Interviewer: A leucine sits on a strand amid the many acidic residues of this site, on a bacterial DUF2185 domain-containing protein.

The target is: MQPIDENPNKAVLTTRYVIKNNSPVVCVIYDEDGDWQFLGIEEIDESDAVVLSMKEMIKHDGTLCNIPELECGQSAVRENIHSPWRIE

The starting nanobody is: EVQLLESGGGLVQPGGSLRLSCAASGFILSDYATSWVRQAPGKGPEWVSGISARIGKIYYARSVKGRFTISRDNSKNTLYLQMNSLRAEDTAVYYCARDLWLFYRGTIIVVILYRGQGTLVTVSS

Co-folded model of the target and the binder:
Amino acid sequence: MQPIDENPNKAVLTTRYVIKNNSPVVCVIYDEDGDWQFLGIEEIDESDAVVLSMKEMIKHDGTLCNIPELECGQSAVRENIHSPWRIE
Amino acid sequence: EVQLLESGGGLVQPGGSLRLSCAASGFILSDYATSWVRQAPGKGPEWVSGISARIGKIYYARSVKGRFTISRDNSKNTLYLQMNSLRAEDTAVYYCARDLWLFYRGTIIVVILYRGQGTLVTVSS
């Protein structure tokens, strides 16, 4: 599954740092339940979590279209916005 | 449309038991992470227990572990909370919720997407 293949209206999680501060997404989690999480480098707690649609997440960061095909329980990571994604 | 309807609350003495039910409609319960959240008078919400979607992993807050049991019956699309050894501090409105979960550094960050109107549990002599 890639973010561009998901239901564009599906609720996904990111952080206030990614959305408000334009922190680059460096970790994308496709979890065992088939839910998506888009994380920057920042440490977070529950007050930092932000919900938006997959469509809006991709609109915010178009480089998410380059994430390789993920299976449930896999993550994609990169060092910065200019680095290639790696599956973990 | 997504609906969650809690029931089973009431007045109970300390040490007593109650079983809460949450009838879900508009979605298949096992497709989503779901939880019980409670709010005591004058306090903020407190996450109590949750069950993950299809894998069905169960988690409890430390304050209720060993006393409460979460379960679901997929044939009835219903989530349950069995509450035993109730204490005065368990007095709260109990909400059933449909969530997204973020696993971060050994913890679960829970974001509530939908919840019901709640059912009141009062633990008093």

Numbering each chain sequentially, how do they meet?

Designer: That leucine, target L13, forms a nonpolar patch with A11 and V51. The binder's CDR3 loop covers it and reaches target E43 through E46, while CDR2 meets target E32 and D33. All structures and outcomes here come from computation, not experiment. Each trial alters the best design so far, the parent.

Interviewer: What does L100Q do in CDR3?

Designer: L100 rests against target A11, L13 and D35. The swap is predicted to diminish binding. No reliable pose emerges, but a polar amide probably suits this patch less than leucine does.

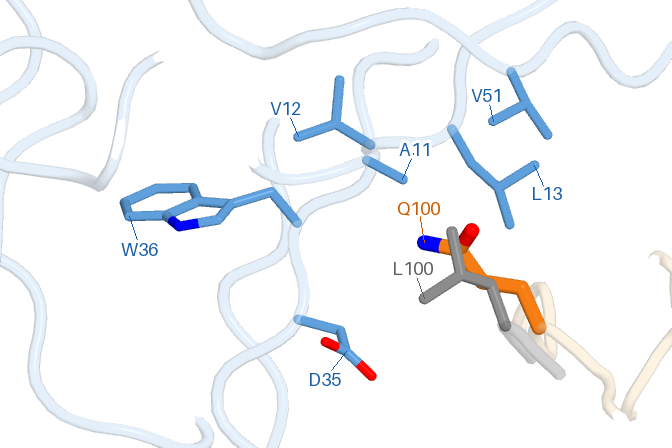
L100Q near target A11, L13 and D35, with the old side chain gray, the new one orange and target residues blue. Dashes in these pictures mark polar contacts in a single prediction; some don't hold up in repeat predictions, and the text doesn't count them.

Interviewer: And Y104H, further along that loop?

Designer: Y104 lies against target E43 and I44. Histidine diminishes predicted binding. Its placement is uncertain, though the smaller, more polar ring may cover I44 less well.

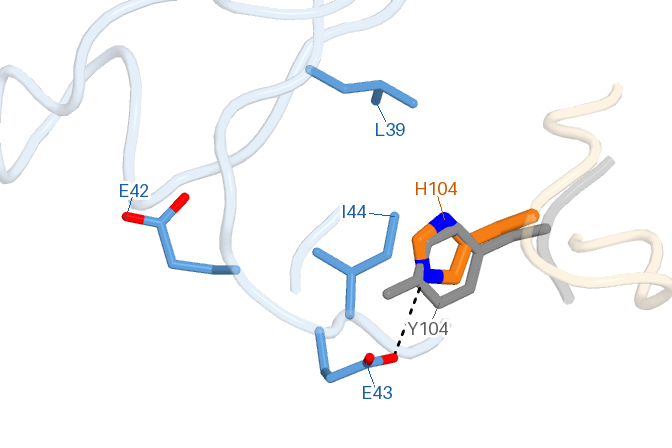
Y104H beside target L39, E43 and I44.

Interviewer: What about R54F in CDR2?

Designer: R54 only grazes target D33. Binding is predicted to diminish, with no dependable structure. Losing a positive charge near an acidic loop could matter even without close contact.

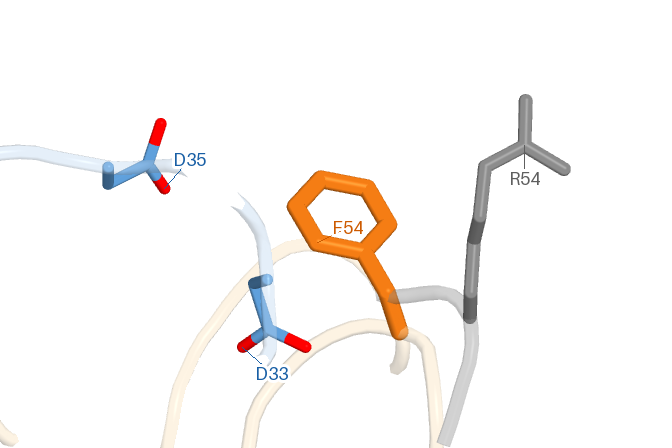
R54F near target D33 and D35.

Interviewer: How does L100H fare?

Designer: It replaces the leucine touching target A11, L13 and D35, and is predicted to diminish binding. The pose is unresolved; a rigid, polar ring may fit the patch poorly.

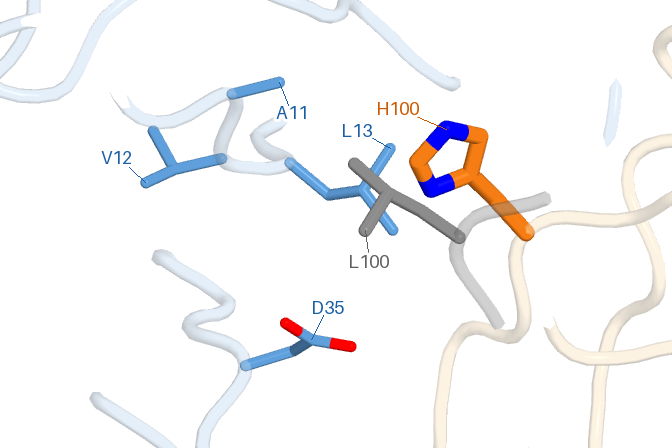
L100H with target A11, L13 and D35.

Interviewer: And L100Y+L102I?

Designer: L100 covers that same patch, while binder L102 touches target Q37, L39 and I44. Together the swaps diminish predicted binding and leave no clear pose. Either added bulk or altered branching could disturb the fit.

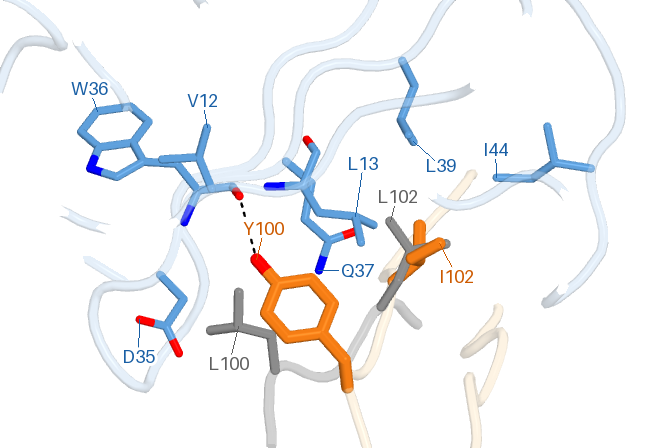
L100Y+L102I among target L13, Q37, L39 and I44.

Interviewer: What happens with A53G+W101L?

Designer: A53 in CDR2 touches target D33 and makes a backbone hydrogen bond to it; W101 in CDR3 makes one to target Q37. The pair is predicted to diminish binding. Without a trustworthy pose I cannot blame either swap, though both might alter loop shape.

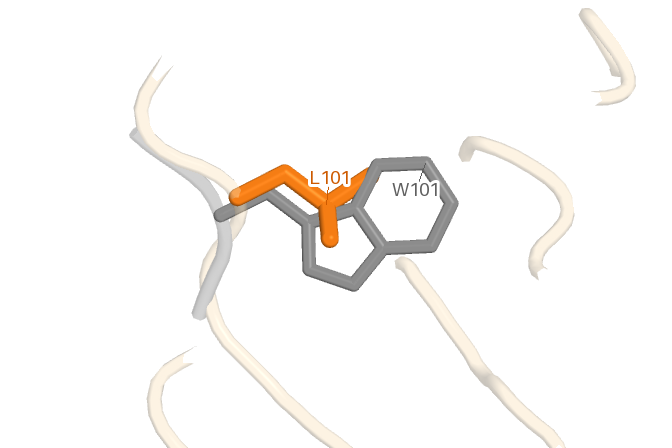
The W101L swap, with no target residue close enough to draw.

Interviewer: What about L113R?

Designer: L113, late in CDR3, leans on target V51. Predicted binding diminishes, and the geometry is uncertain. The site is acidic overall, but this nonpolar spot probably offers a charge little in return for shedding water.

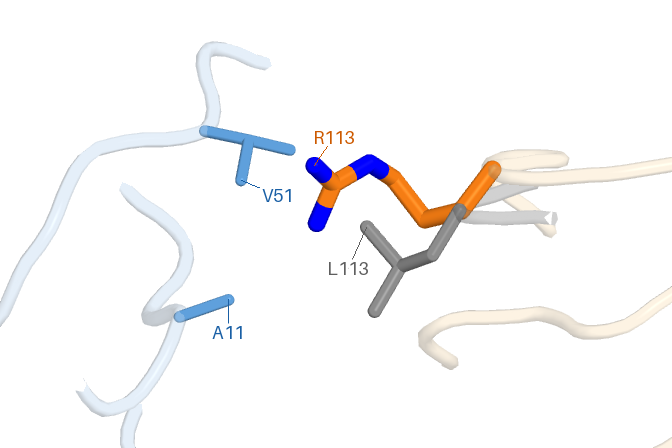
L113R beside target A11 and V51.

Interviewer: And S52H?

Designer: S52 in CDR2 just brushes target D33. Histidine is predicted to diminish binding. No firm pose results, but the ring may crowd a space that serine fits.

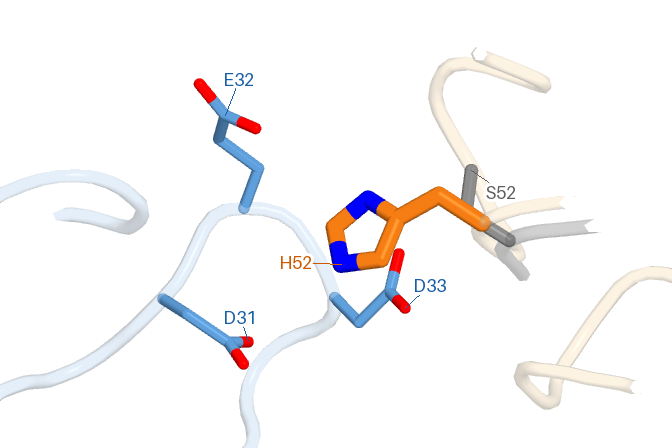
S52H near target D31, E32 and D33.

Interviewer: What comes of D31E+D99T?

Designer: Neither binder residue, D31 in CDR1 or D99 in CDR3, keeps contact with the target. The pair is predicted to boost binding and joins the parent. The new residues make no lasting contact either, so contacts don't explain the gain. Removing a negative charge might help against an acidic target, but neither swap is tested alone.

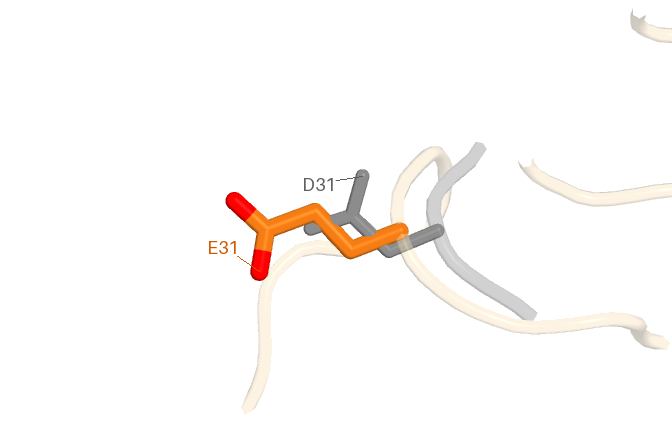
The binder's D31E swap, with no target residue near enough to draw.

Interviewer: How does L100Q behave on this parent?

Designer: L100 now touches target A11, V12 and L13. Glutamine is predicted to diminish binding sharply, with no settled pose. Again, burying an amide against nonpolar residues seems costly.

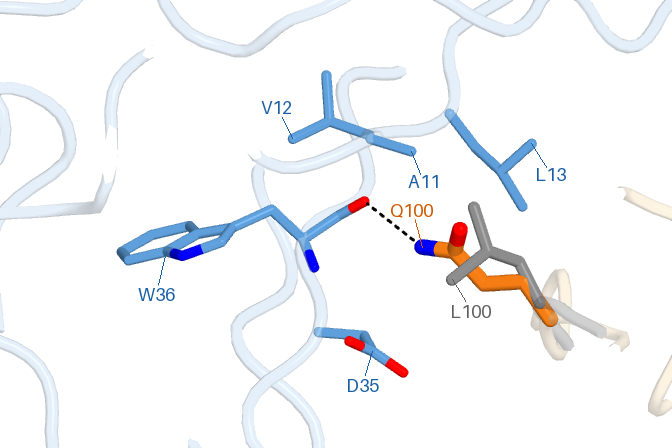
L100Q with target A11, V12 and L13.

Interviewer: And I55K in CDR2?

Designer: I55 rests on target E32. Lysine diminishes predicted binding, although it forms a salt bridge with E32. An exposed charge pair may not repay the loss of isoleucine's packing.

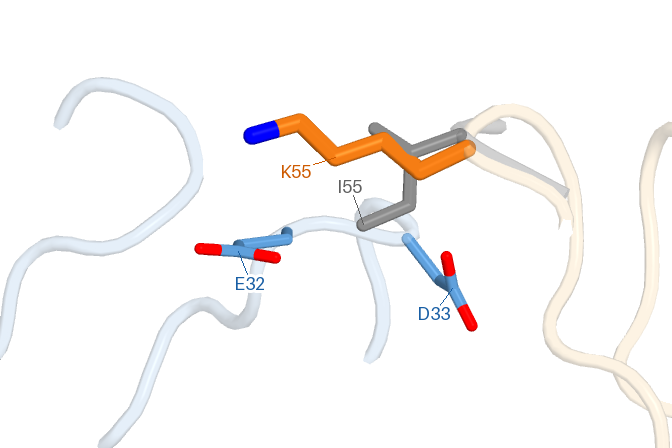
I55K beside target E32 and D33.

Interviewer: What does L100Y do alone?

Designer: It replaces the leucine on target A11, V12 and L13, and predicted binding diminishes greatly. The complex cannot be placed reliably; tyrosine is plausibly too bulky.

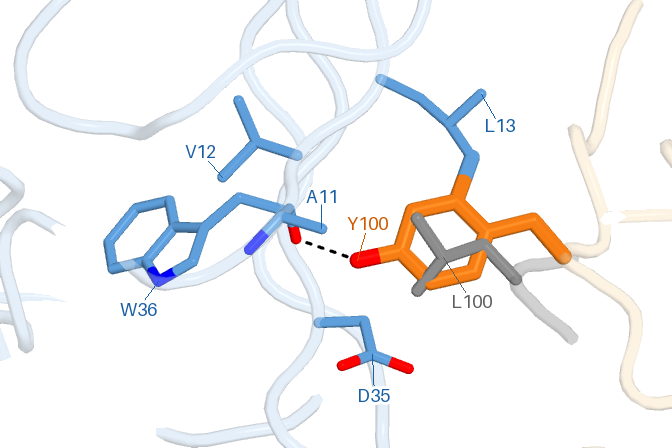
L100Y near target A11, V12 and L13.

Interviewer: And L100R?

Designer: Starting from the same leucine contacts, arginine is predicted to diminish binding steeply. There is no credible pose. A long, charged chain probably mismatches the patch, even with target D35 nearby.

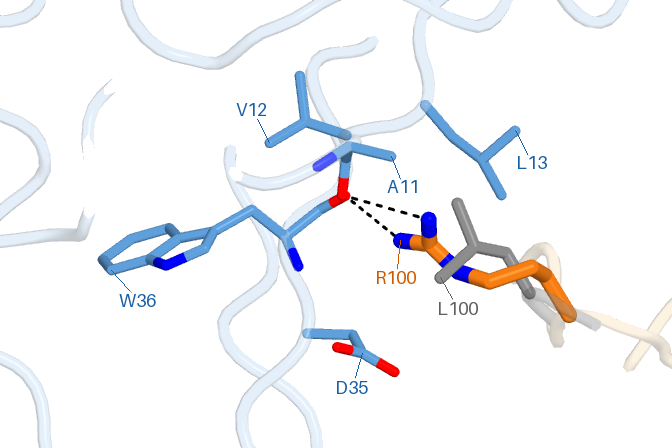
L100R among target A11, L13 and D35.

Interviewer: What about I108L in CDR3?

Designer: I108 has no persistent target contact. The swap is predicted to boost binding greatly and is carried forward. L108 only skims target E46, hardly enough to explain that. Moving the side chain's branch away from the backbone may let the loop settle better.

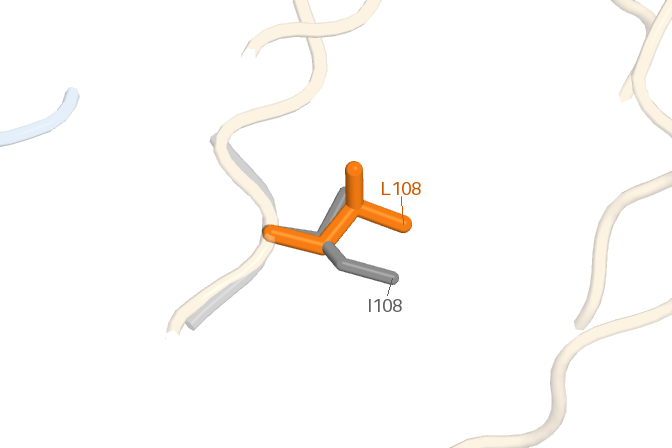
I108L, with no target residue within drawing range.

Interviewer: How does A53G fare alone?

Designer: A53 still has its packing and backbone hydrogen bond with target D33. Glycine boosts predicted binding and enters the parent. The hydrogen bond stays, that packing goes, and binder L113 gains contact with target A11. Glycine's flexibility may allow better seating. This casts suspicion on W101L in the earlier pair, though the parent differs.

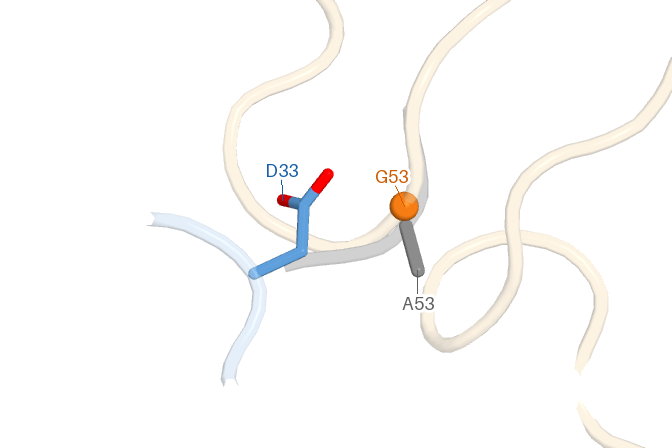
A53G beside target D33.

Interviewer: And R54F+L100M?

Designer: In this parent, R54 makes a backbone hydrogen bond to target D33, and L100 touches target A11, L13 and V51. Binding is predicted to diminish greatly. F54 keeps the bond, while M100 trades target V51 for V12. Binder Y104 gains a hydrogen bond to the backbone of target E42, and binder L113 loses target A11. Lost charge, shifted packing or both could be responsible.

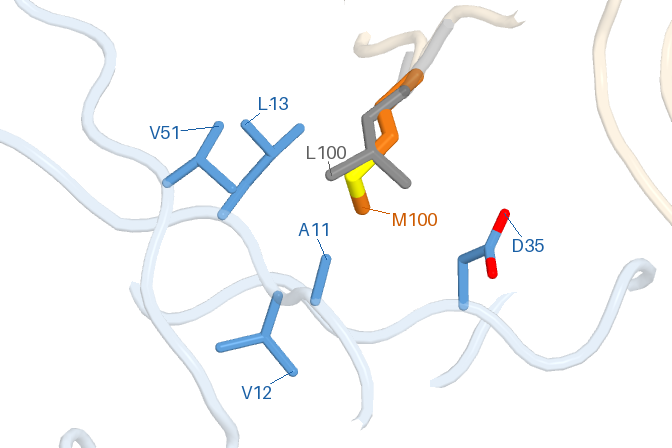
The L100M swap with target A11, V12, L13 and V51.

Interviewer: What about R54V+I109K?

Designer: R54 has that bond to target D33, and I109 in CDR3 lies along target I44, D45 and E46. The pair is predicted to diminish binding severely, leaving no convincing pose. Lysine may sacrifice useful packing despite its acidic neighbours, but its effect cannot be separated from losing arginine.

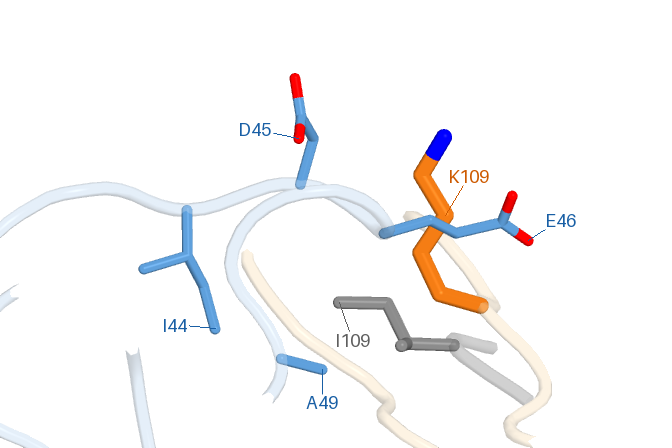
I109K laid onto the parent's pose, near target I44, D45 and E46.

Interviewer: Where does that leave the design?

Designer: The best carries D31E+A53G+D99T+I108L. Together these are predicted to boost binding greatly over the start, with moderate confidence in the modelled interface.

Its sequence is: EVQLLESGGGLVQPGGSLRLSCAASGFILSEYATSWVRQAPGKGPEWVSGISGRIGKIYYARSVKGRFTISRDNSKNTLYLQMNSLRAEDTAVYYCARTLWLFYRGTLIVVILYRGQGTLVTVSS

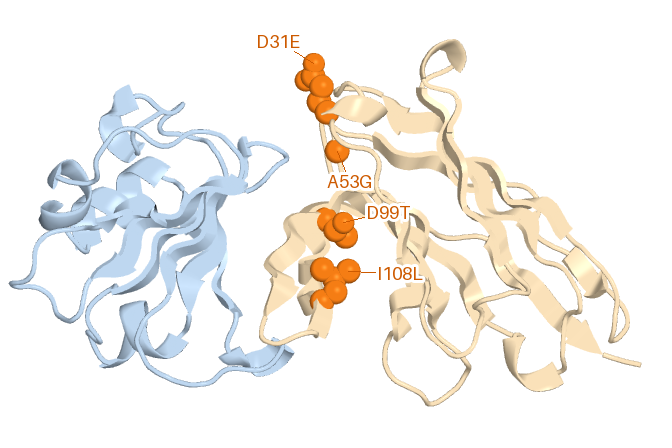
The final complex, target pale blue and binder pale orange, with side chains that differ from the start as orange spheres.

Interviewer: What does this target want from a binder?

Designer: The predictions favor aliphatic side chains at binder 100, 111 and 113 over target A11, L13 and V51, especially leucine at 100. They retain binder L102, Y104 and I109 across the surface around target L39 and I44, plus W101's backbone bond to target Q37. Positive charge fits at binder R105 and K57, which pair with target E43 and E32 respectively. In CDR2, they favor small residues at 52 and 53, arginine at 54 and isoleucine at 55, with 53 through 55 making backbone bonds to target D33.

They disfavor polar or bulky replacements for binder L100, and trading nonpolar contacts for positive charges simply because the target is acidic. They favor keeping those contacts and making modest swaps around them, such as glycine at 53 and leucine at 108.